The binder covered a mixed surface on the uncharacterized protein MT1599.1 of Mycobacterium tuberculosis: exposed strand backbone, helices bearing aromatic side chains, and the loops around them. All structures and binding effects described here came from computational prediction, and none was measured.

Target sequence: MGRHGSRWSRPPCFRVLRLWTYAHRCDLGHTDPLSRRTEMTTTERPTTMCEAFQRTAVMDPDAVALRTPGGNQTMTWRDYAAQVRRVAAGLAGLGVRRGDTVSLMMANRIEFYPLDVGAQHVGATSFSVYNTLPAEQLTYVFDNAGTKVVICEQQYVDRVRASGVPIEHIVCVDGAPPARSR

Starting minibinder, 91 residues: GEKVDPLEAQAAFLKMRKKLSRMTVEEIEEIIEKHPDEVEEALEIIDKNYEPDDVELVAGPPHKLNYVLVVGSRSAKGNKKFFDLLNEIFS

A model of the two together, with the target as the first chain:
Amino acid sequence: MGRHGSRWSRPPCFRVLRLWTYAHRCDLGHTDPLSRRTEMTTTERPTTMCEAFQRTAVMDPDAVALRTPGGNQTMTWRDYAAQVRRVAAGLAGLGVRRGDTVSLMMANRIEFYPLDVGAQHVGATSFSVYNTLPAEQLTYVFDNAGTKVVICEQQYVDRVRASGVPIEHIVCVDGAPPARSR
Amino acid sequence: GEKVDPLEAQAAFLKMRKKLSRMTVEEIEEIIEKHPDEVEEALEIIDKNYEPDDVELVAGPPHKLNYVLVVGSRSAKGNKKFFDLLNEIFS
């Protein structure tokens, strides 16, 4: 029994998935479909940002793409592209398609970037949502965006549910769903 | 600094992400070339609002505008000056 009260005429499509577990299952493929679908020449100028991403990952795979200021966390273009492929496959498996919207409600941490770019690789619009918004304001943000999927840290799951928007999936980056989420 | 209403900022950021997602690399590079001072100033505001565990993208111009939009919407949220710079860049 959900928390959607009489205000909603249908049950919310809320599912809380651990992103880490989902990405692991989607790594069953024998090839990376995004990195091997189209031959990319080193002399061609990419047209889209996703093509630019893939070109950079091919041209500079061992260069650092992401880092924290002290250098205690880094990610190369090779690793970044690998995580983007896993995320894109995972979102596609959840039914995310071109034109869909994915909201990211989480800190500026290294995991954010493959999630953001992975959503872009399936043709979705991804955007960051402020961690401090109360549920009533989240209602407005998600409705305005037509958000299909929310990817968030575990601490925000209850607030996302409390917004009452029929989000198809809530993907948790930090582990098990809160006990109250059932 | 002055603050922007968070809901207004969220709506504008989504609109900018939708616009960016439809742009070619050439169009993005043209925006950066047209607004080099604004992009650099936006990056400086991001740097001044850095938290210890914040992540930096090490990449060239077409990736950098996306980075400014993504990081700025998180790090400088509500900052009026930053919001005005983004509006100019995406005008």

The starting design served as the reference until a variant surpassed it. With Leu7 to Tyr and Val58 to Gln, the binder was predicted to bind about equally well. Its first helix still met target Tyr140 through position 7. Its strand still paired with target Ala65 at position 58, through a backbone hydrogen bond that either residue could supply.

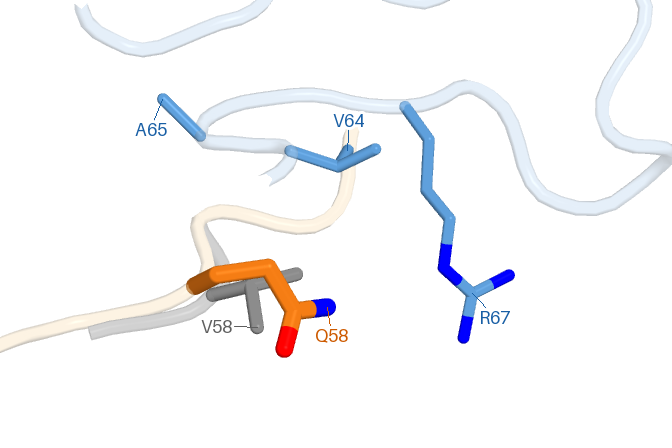
Val58 to Gln near target Val64, Ala65 and Arg67, with the old side chain gray, the new one orange and target residues blue. Dashes in these pictures mark polar contacts in a single prediction; a bond that most other predictions lack is treated as absent in the text.

Carrying Phe13 to Leu, Glu51 to Asp and Val55 to Ile, the binder formed a modelled interaction that roughly matched the reference. The pose shifted, and position 13 in the first helix traded target Phe127 and Ser128 for Tyr130. In the loop before the binder's strand, Ile55 preserved hydrophobic contact with target Leu66, Ile110 and Tyr113, while position 51 remained unengaged.

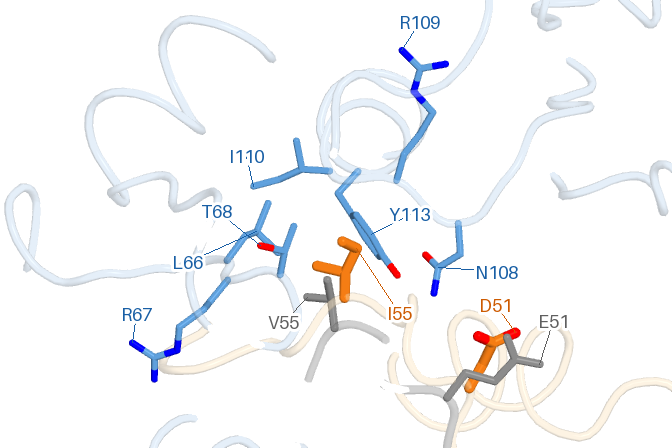
Val55 to Ile and Glu51 to Asp, with the old binder laid onto the new pose, and target Leu66, Ile110 and Tyr113.

The predicted grip of the variant with Leu14 to Val and Arg74 to Lys neither tightened nor loosened. The smaller valine still reached target Phe127 and Ala145 from the first helix. In the fourth helix, lysine took over arginine's hydrogen bond to the backbone of target Met106.

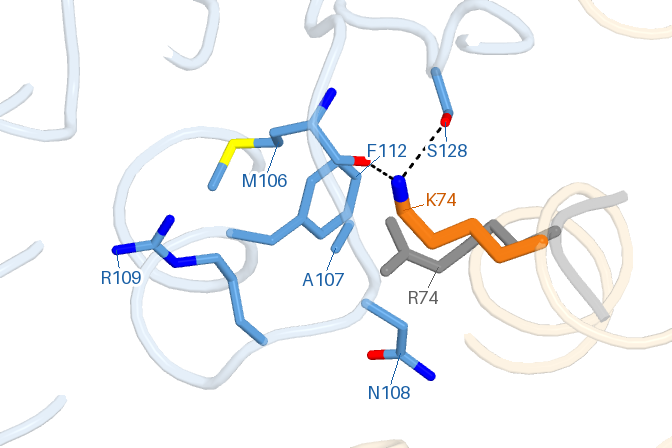
Arg74 to Lys near target Met106, Phe112 and Ser128.

When Gln10 was changed to Ile and Thr24 to His, the binder was predicted to bind far worse. From the first helix, glutamine had hydrogen-bonded to the backbone of target Ser128 and Tyr130, which a hydrocarbon side chain cannot do. The pose shifted, binder Arg17 lost its bonds to target Ser126, and loop position 24 moved from target Thr47 to Pro46. The missing amide seemed the likelier cause, although neither mutation was tested alone.

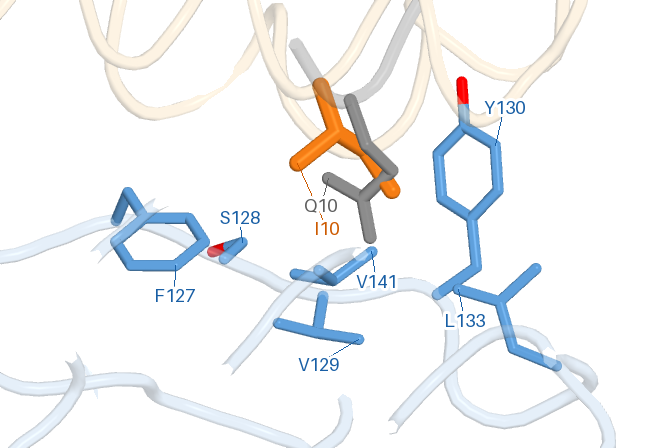
Gln10 to Ile near target Phe127, Ser128 and Tyr130.

With Ile28 to Trp, Glu56 to Ile and Arg74 to Ile, the computed interaction was about as strong as the reference's. Position 28 in the second helix stayed against target Met49. The strand lost its salt bridge to target Arg67 but kept the backbone pairing, and position 74 gave up hydrogen bonds to target Met106 and Ala107. New nonpolar contact, such as binder Ile56 against target Pro69, may have compensated.

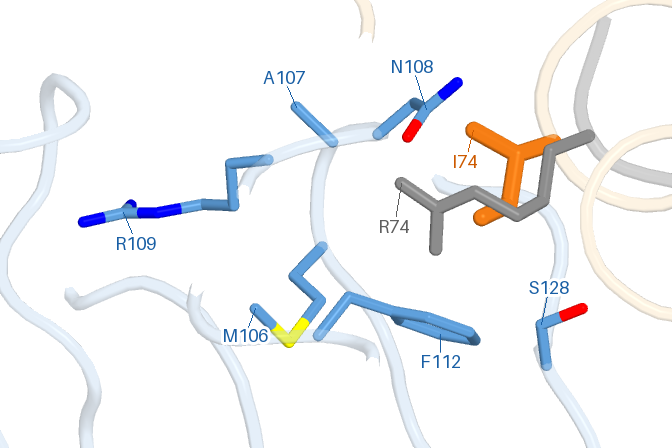
Arg74 to Ile near target Ala107, Asn108 and Phe112.

On changing Leu7 to Gln and Pro52 to His, the modelled grip loosened. Position 7 kept target Tyr140 but left Gln137, while the loop histidine gained a hydrogen bond to target Arg180. These mixed changes did not clearly explain the decline.

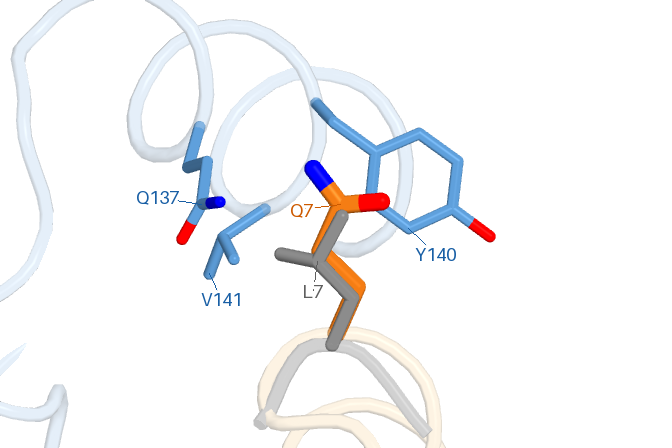
Leu7 to Gln near target Gln137 and Tyr140.

With Ser21 to Met and Val70 to Ser, the binder was expected to bind better, and this variant became the reference. Methionine reached from the first helix to target Gln120, whereas serine had only grazed the surface. In the fourth helix, Ser70 kept contact with target Phe112 and added hydrogen bonds to target Asp116 and, through its backbone, Ser128. Fuller packing, a polar partner for the aspartate, or both could have accounted for the gain.

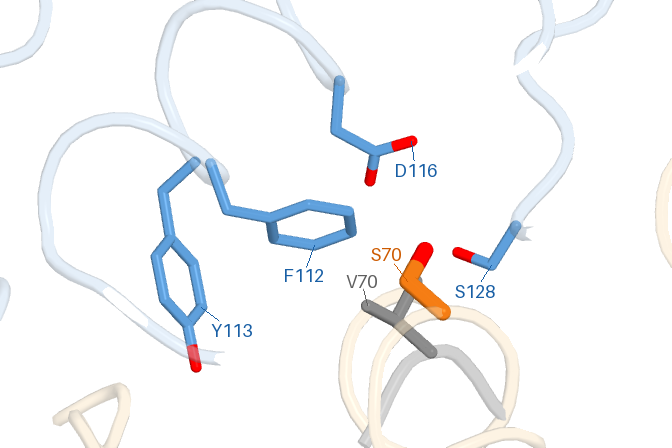
Val70 to Ser near target Phe112, Asp116 and Ser128.

Carrying Leu57 to Phe and Val58 to Tyr, the binder formed a weaker predicted interaction than the reference. Both strand positions retained their target partners, and tyrosine added a hydrogen bond to target Arg67. Elsewhere, binder Gln10 parted from target Phe127, so the two new rings may have disturbed how the binder sat.

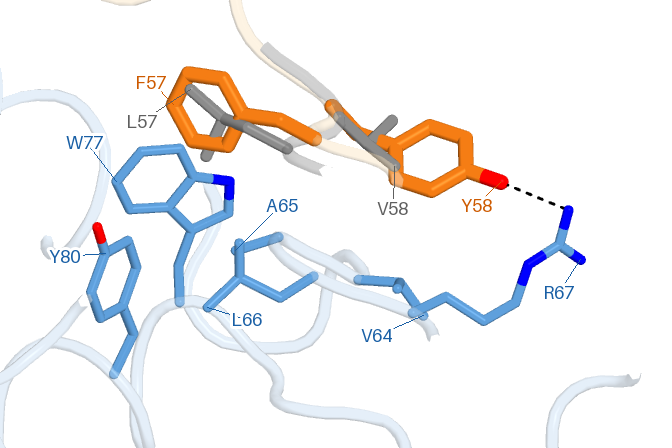
Leu57 to Phe and Val58 to Tyr near target Leu66, Arg67 and Trp77.

The computed grip of the variant with Arg17 to Lys and Lys18 to Arg tightened slightly, and both first-helix mutations entered the reference. Lys17 preserved the salt bridge to target Asp116 and added a bond to the hydroxyl of target Ser126. Position 18, formerly just brushing the target, now hydrogen-bonded to its Thr101 and the backbone of its Ala145. Arginine's reach and additional donors plausibly helped, though the two effects were not separated.

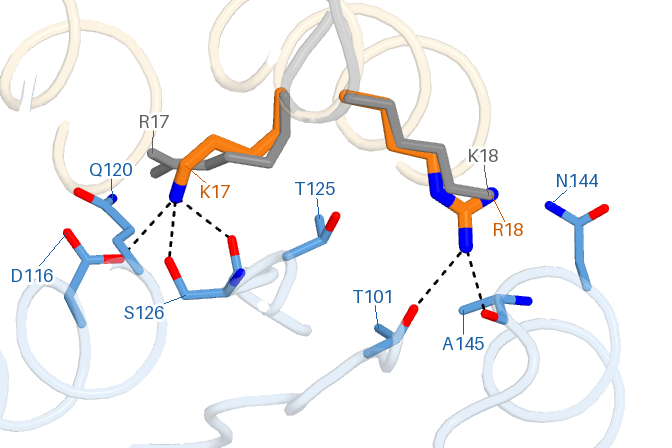
Arg17 to Lys and Lys18 to Arg near target Thr101, Asp116, Ser126 and Ala145.

Given Glu26 to Asp, Glu51 to Ser and Ser75 to Ile, the binder was predicted to bind about as well as before. Asp26 in the second helix formed a salt bridge with target Arg45, while the other two residues scarcely reached the target. Lost packing against target Pro69 and Trp77 may have offset the new charge pair.

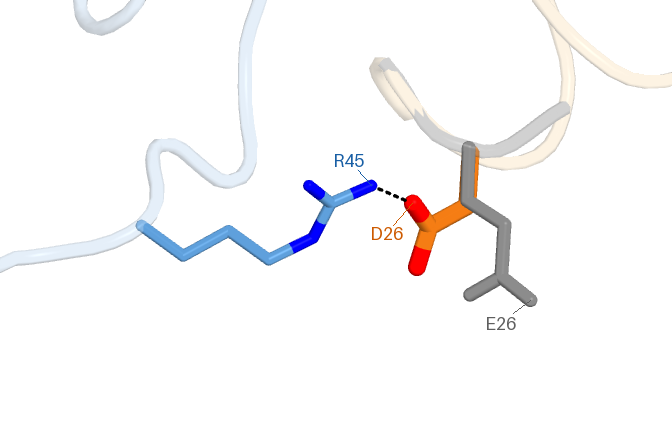
Glu26 to Asp near target Arg45.

Bearing Lys48 to Glu and Lys77 to Gly, the binder made a modelled interaction comparable to the reference's. Position 48 in the third helix lay outside the interface. Glycine removed a binder loop's hydrogen bond to target Thr132 and most of its contact with target Tyr130, suggesting that the flexible lysine had contributed little.

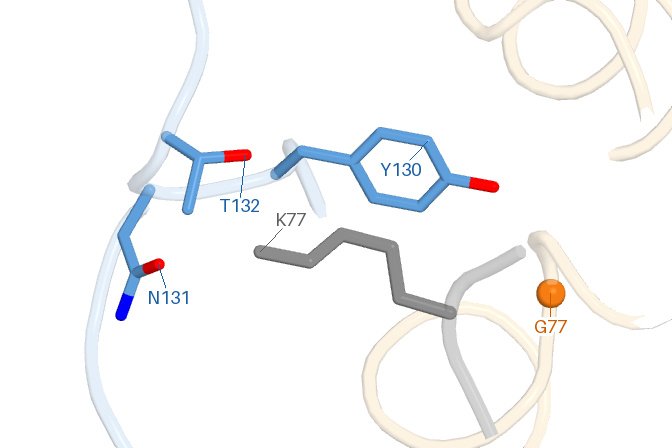
Lys77 to Gly near target Tyr130 and Thr132.

With Glu26 to Asp, Tyr50 to Leu and Lys77 to Gly, the predicted grip tightened, and all three were carried forward. Asp26 again paired with target Arg45, Gly77 hardly met the target, and leucine replaced tyrosine in the loop against target Pro69. Only the leucine had not already appeared in a neutral variant, but it was never isolated, and the contacts did not reveal why this combination helped.

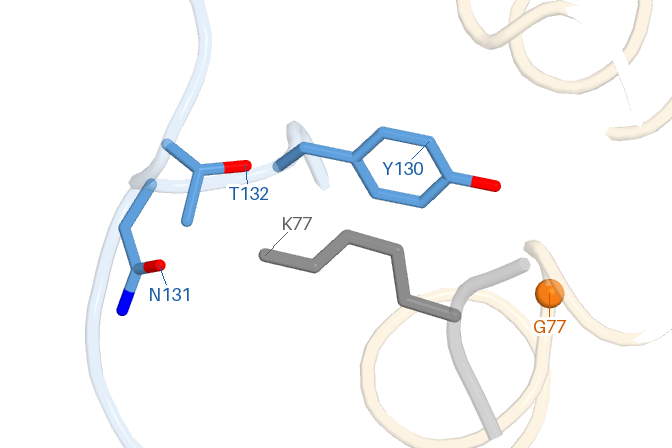
Lys77 to Gly beside target Tyr130, Asn131 and Thr132.

When Arg18 was changed to Ser and His63 to Tyr, the binder was expected to bind slightly worse. The short serine lost the hydrogen bonds to target Thr101 and Ala145. In the fourth helix, tyrosine retained histidine's contacts with target Ala52, Phe53, Thr56 and Trp77, which made position 18 the more probable source of the loss.

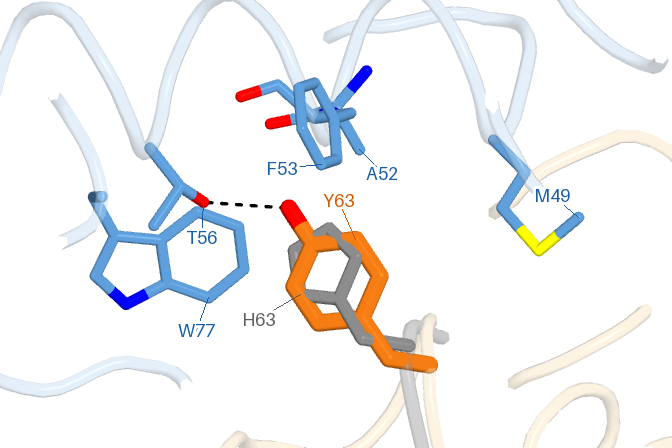
His63 to Tyr near target Ala52, Phe53, Thr56 and Trp77.

Carrying Leu7 to Gln, Thr24 to Gln and Leu50 to Met, the binder formed a computed interaction on a par with the reference. The loop positions still touched target Thr47 and Pro69, and Gln7 again kept only target Tyr140. That glutamine therefore seemed tolerable, at least in this setting.

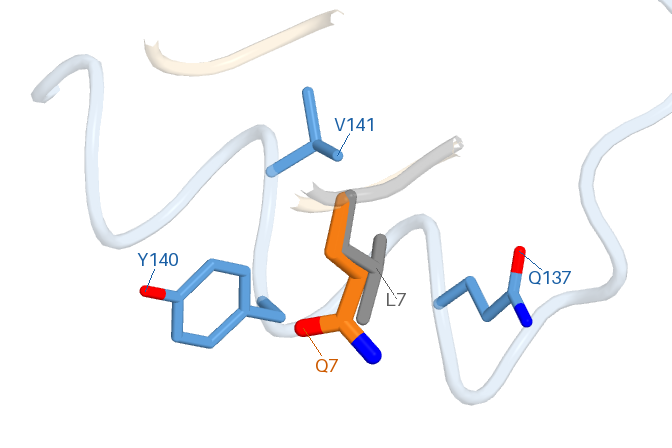
Leu7 to Gln beside target Gln137, Tyr140 and Val141.

The predicted grip of the variant with Asp54 to Ser, Glu56 to Tyr and Arg74 to Asn loosened. Loop position 54 stayed against target Asn108, Tyr56 exchanged the salt bridge to target Arg67 for a hydrogen bond, and Asn74 kept only the bond to target Met106. Losing that bridge had been tolerated earlier, so reduced packing, at position 74 or between binder Leu50 and target Pro69, may have mattered more.

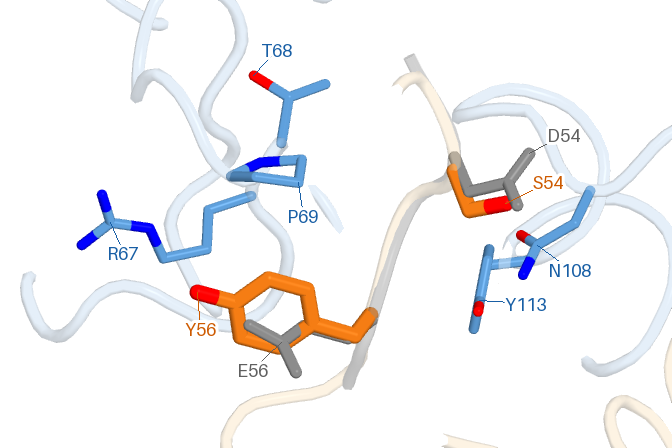
Glu56 to Tyr and Asp54 to Ser near target Arg67, Pro69 and Asn108.

With Asp54 to Glu, Val58 to Pro and Asn66 to Asp, the binder was modelled to bind about equally well. Position 54 again met target Asn108. Proline, which lacks an amide hydrogen, lost the backbone pairing with target Ala65 but met target Leu66 and Tyr113. In the fourth helix, Asp66 kept a bond to target Gln120 while bringing a like charge near target Asp116. The contacts left unclear why these liabilities cost so little.

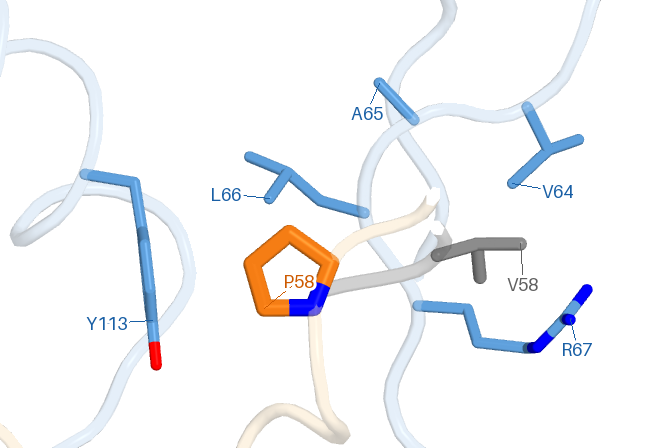
Val58 to Pro near target Ala65, Leu66 and Tyr113.

The best design carried Arg17 to Lys, Lys18 to Arg, Ser21 to Met, Glu26 to Asp, Tyr50 to Leu, Val70 to Ser and Lys77 to Gly. It was predicted to bind far better than the start, through a confidently modelled interface.

Final sequence: GEKVDPLEAQAAFLKMKRKLMRMTVDEIEEIIEKHPDEVEEALEIIDKNLEPDDVELVAGPPHKLNYVLSVGSRSAGGNKKFFDLLNEIFS

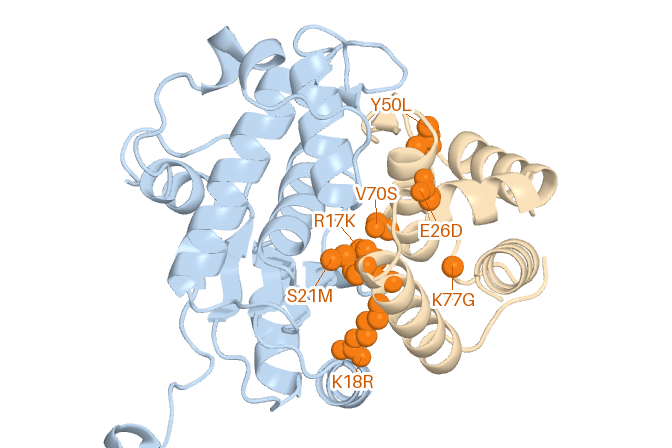
The final complex, with the target pale blue, the binder pale orange and side chains that differ from the start as orange spheres.

The predictions favored polar side chains where the target offered backbone or charge: binder Gln10 for the backbone of target Ser128 and Tyr130, a positive residue at 17 and a small hydroxyl at 70 for target Asp116, a long donor at 18 for target Thr101 and Ala145, and acids near target Arg45. They also favored moderate nonpolar side chains at 21, 50, 55, 57 and 58, with the binder's strand paired against target Ala65 and Arg67. Because mutations came in groups, each preference remained an inference. The changes to avoid appeared to be removing the amide at 10 above all, then placing rings at both 57 and 58, shortening 18, and combining tyrosine at 56 with short polar residues at 54 and 74.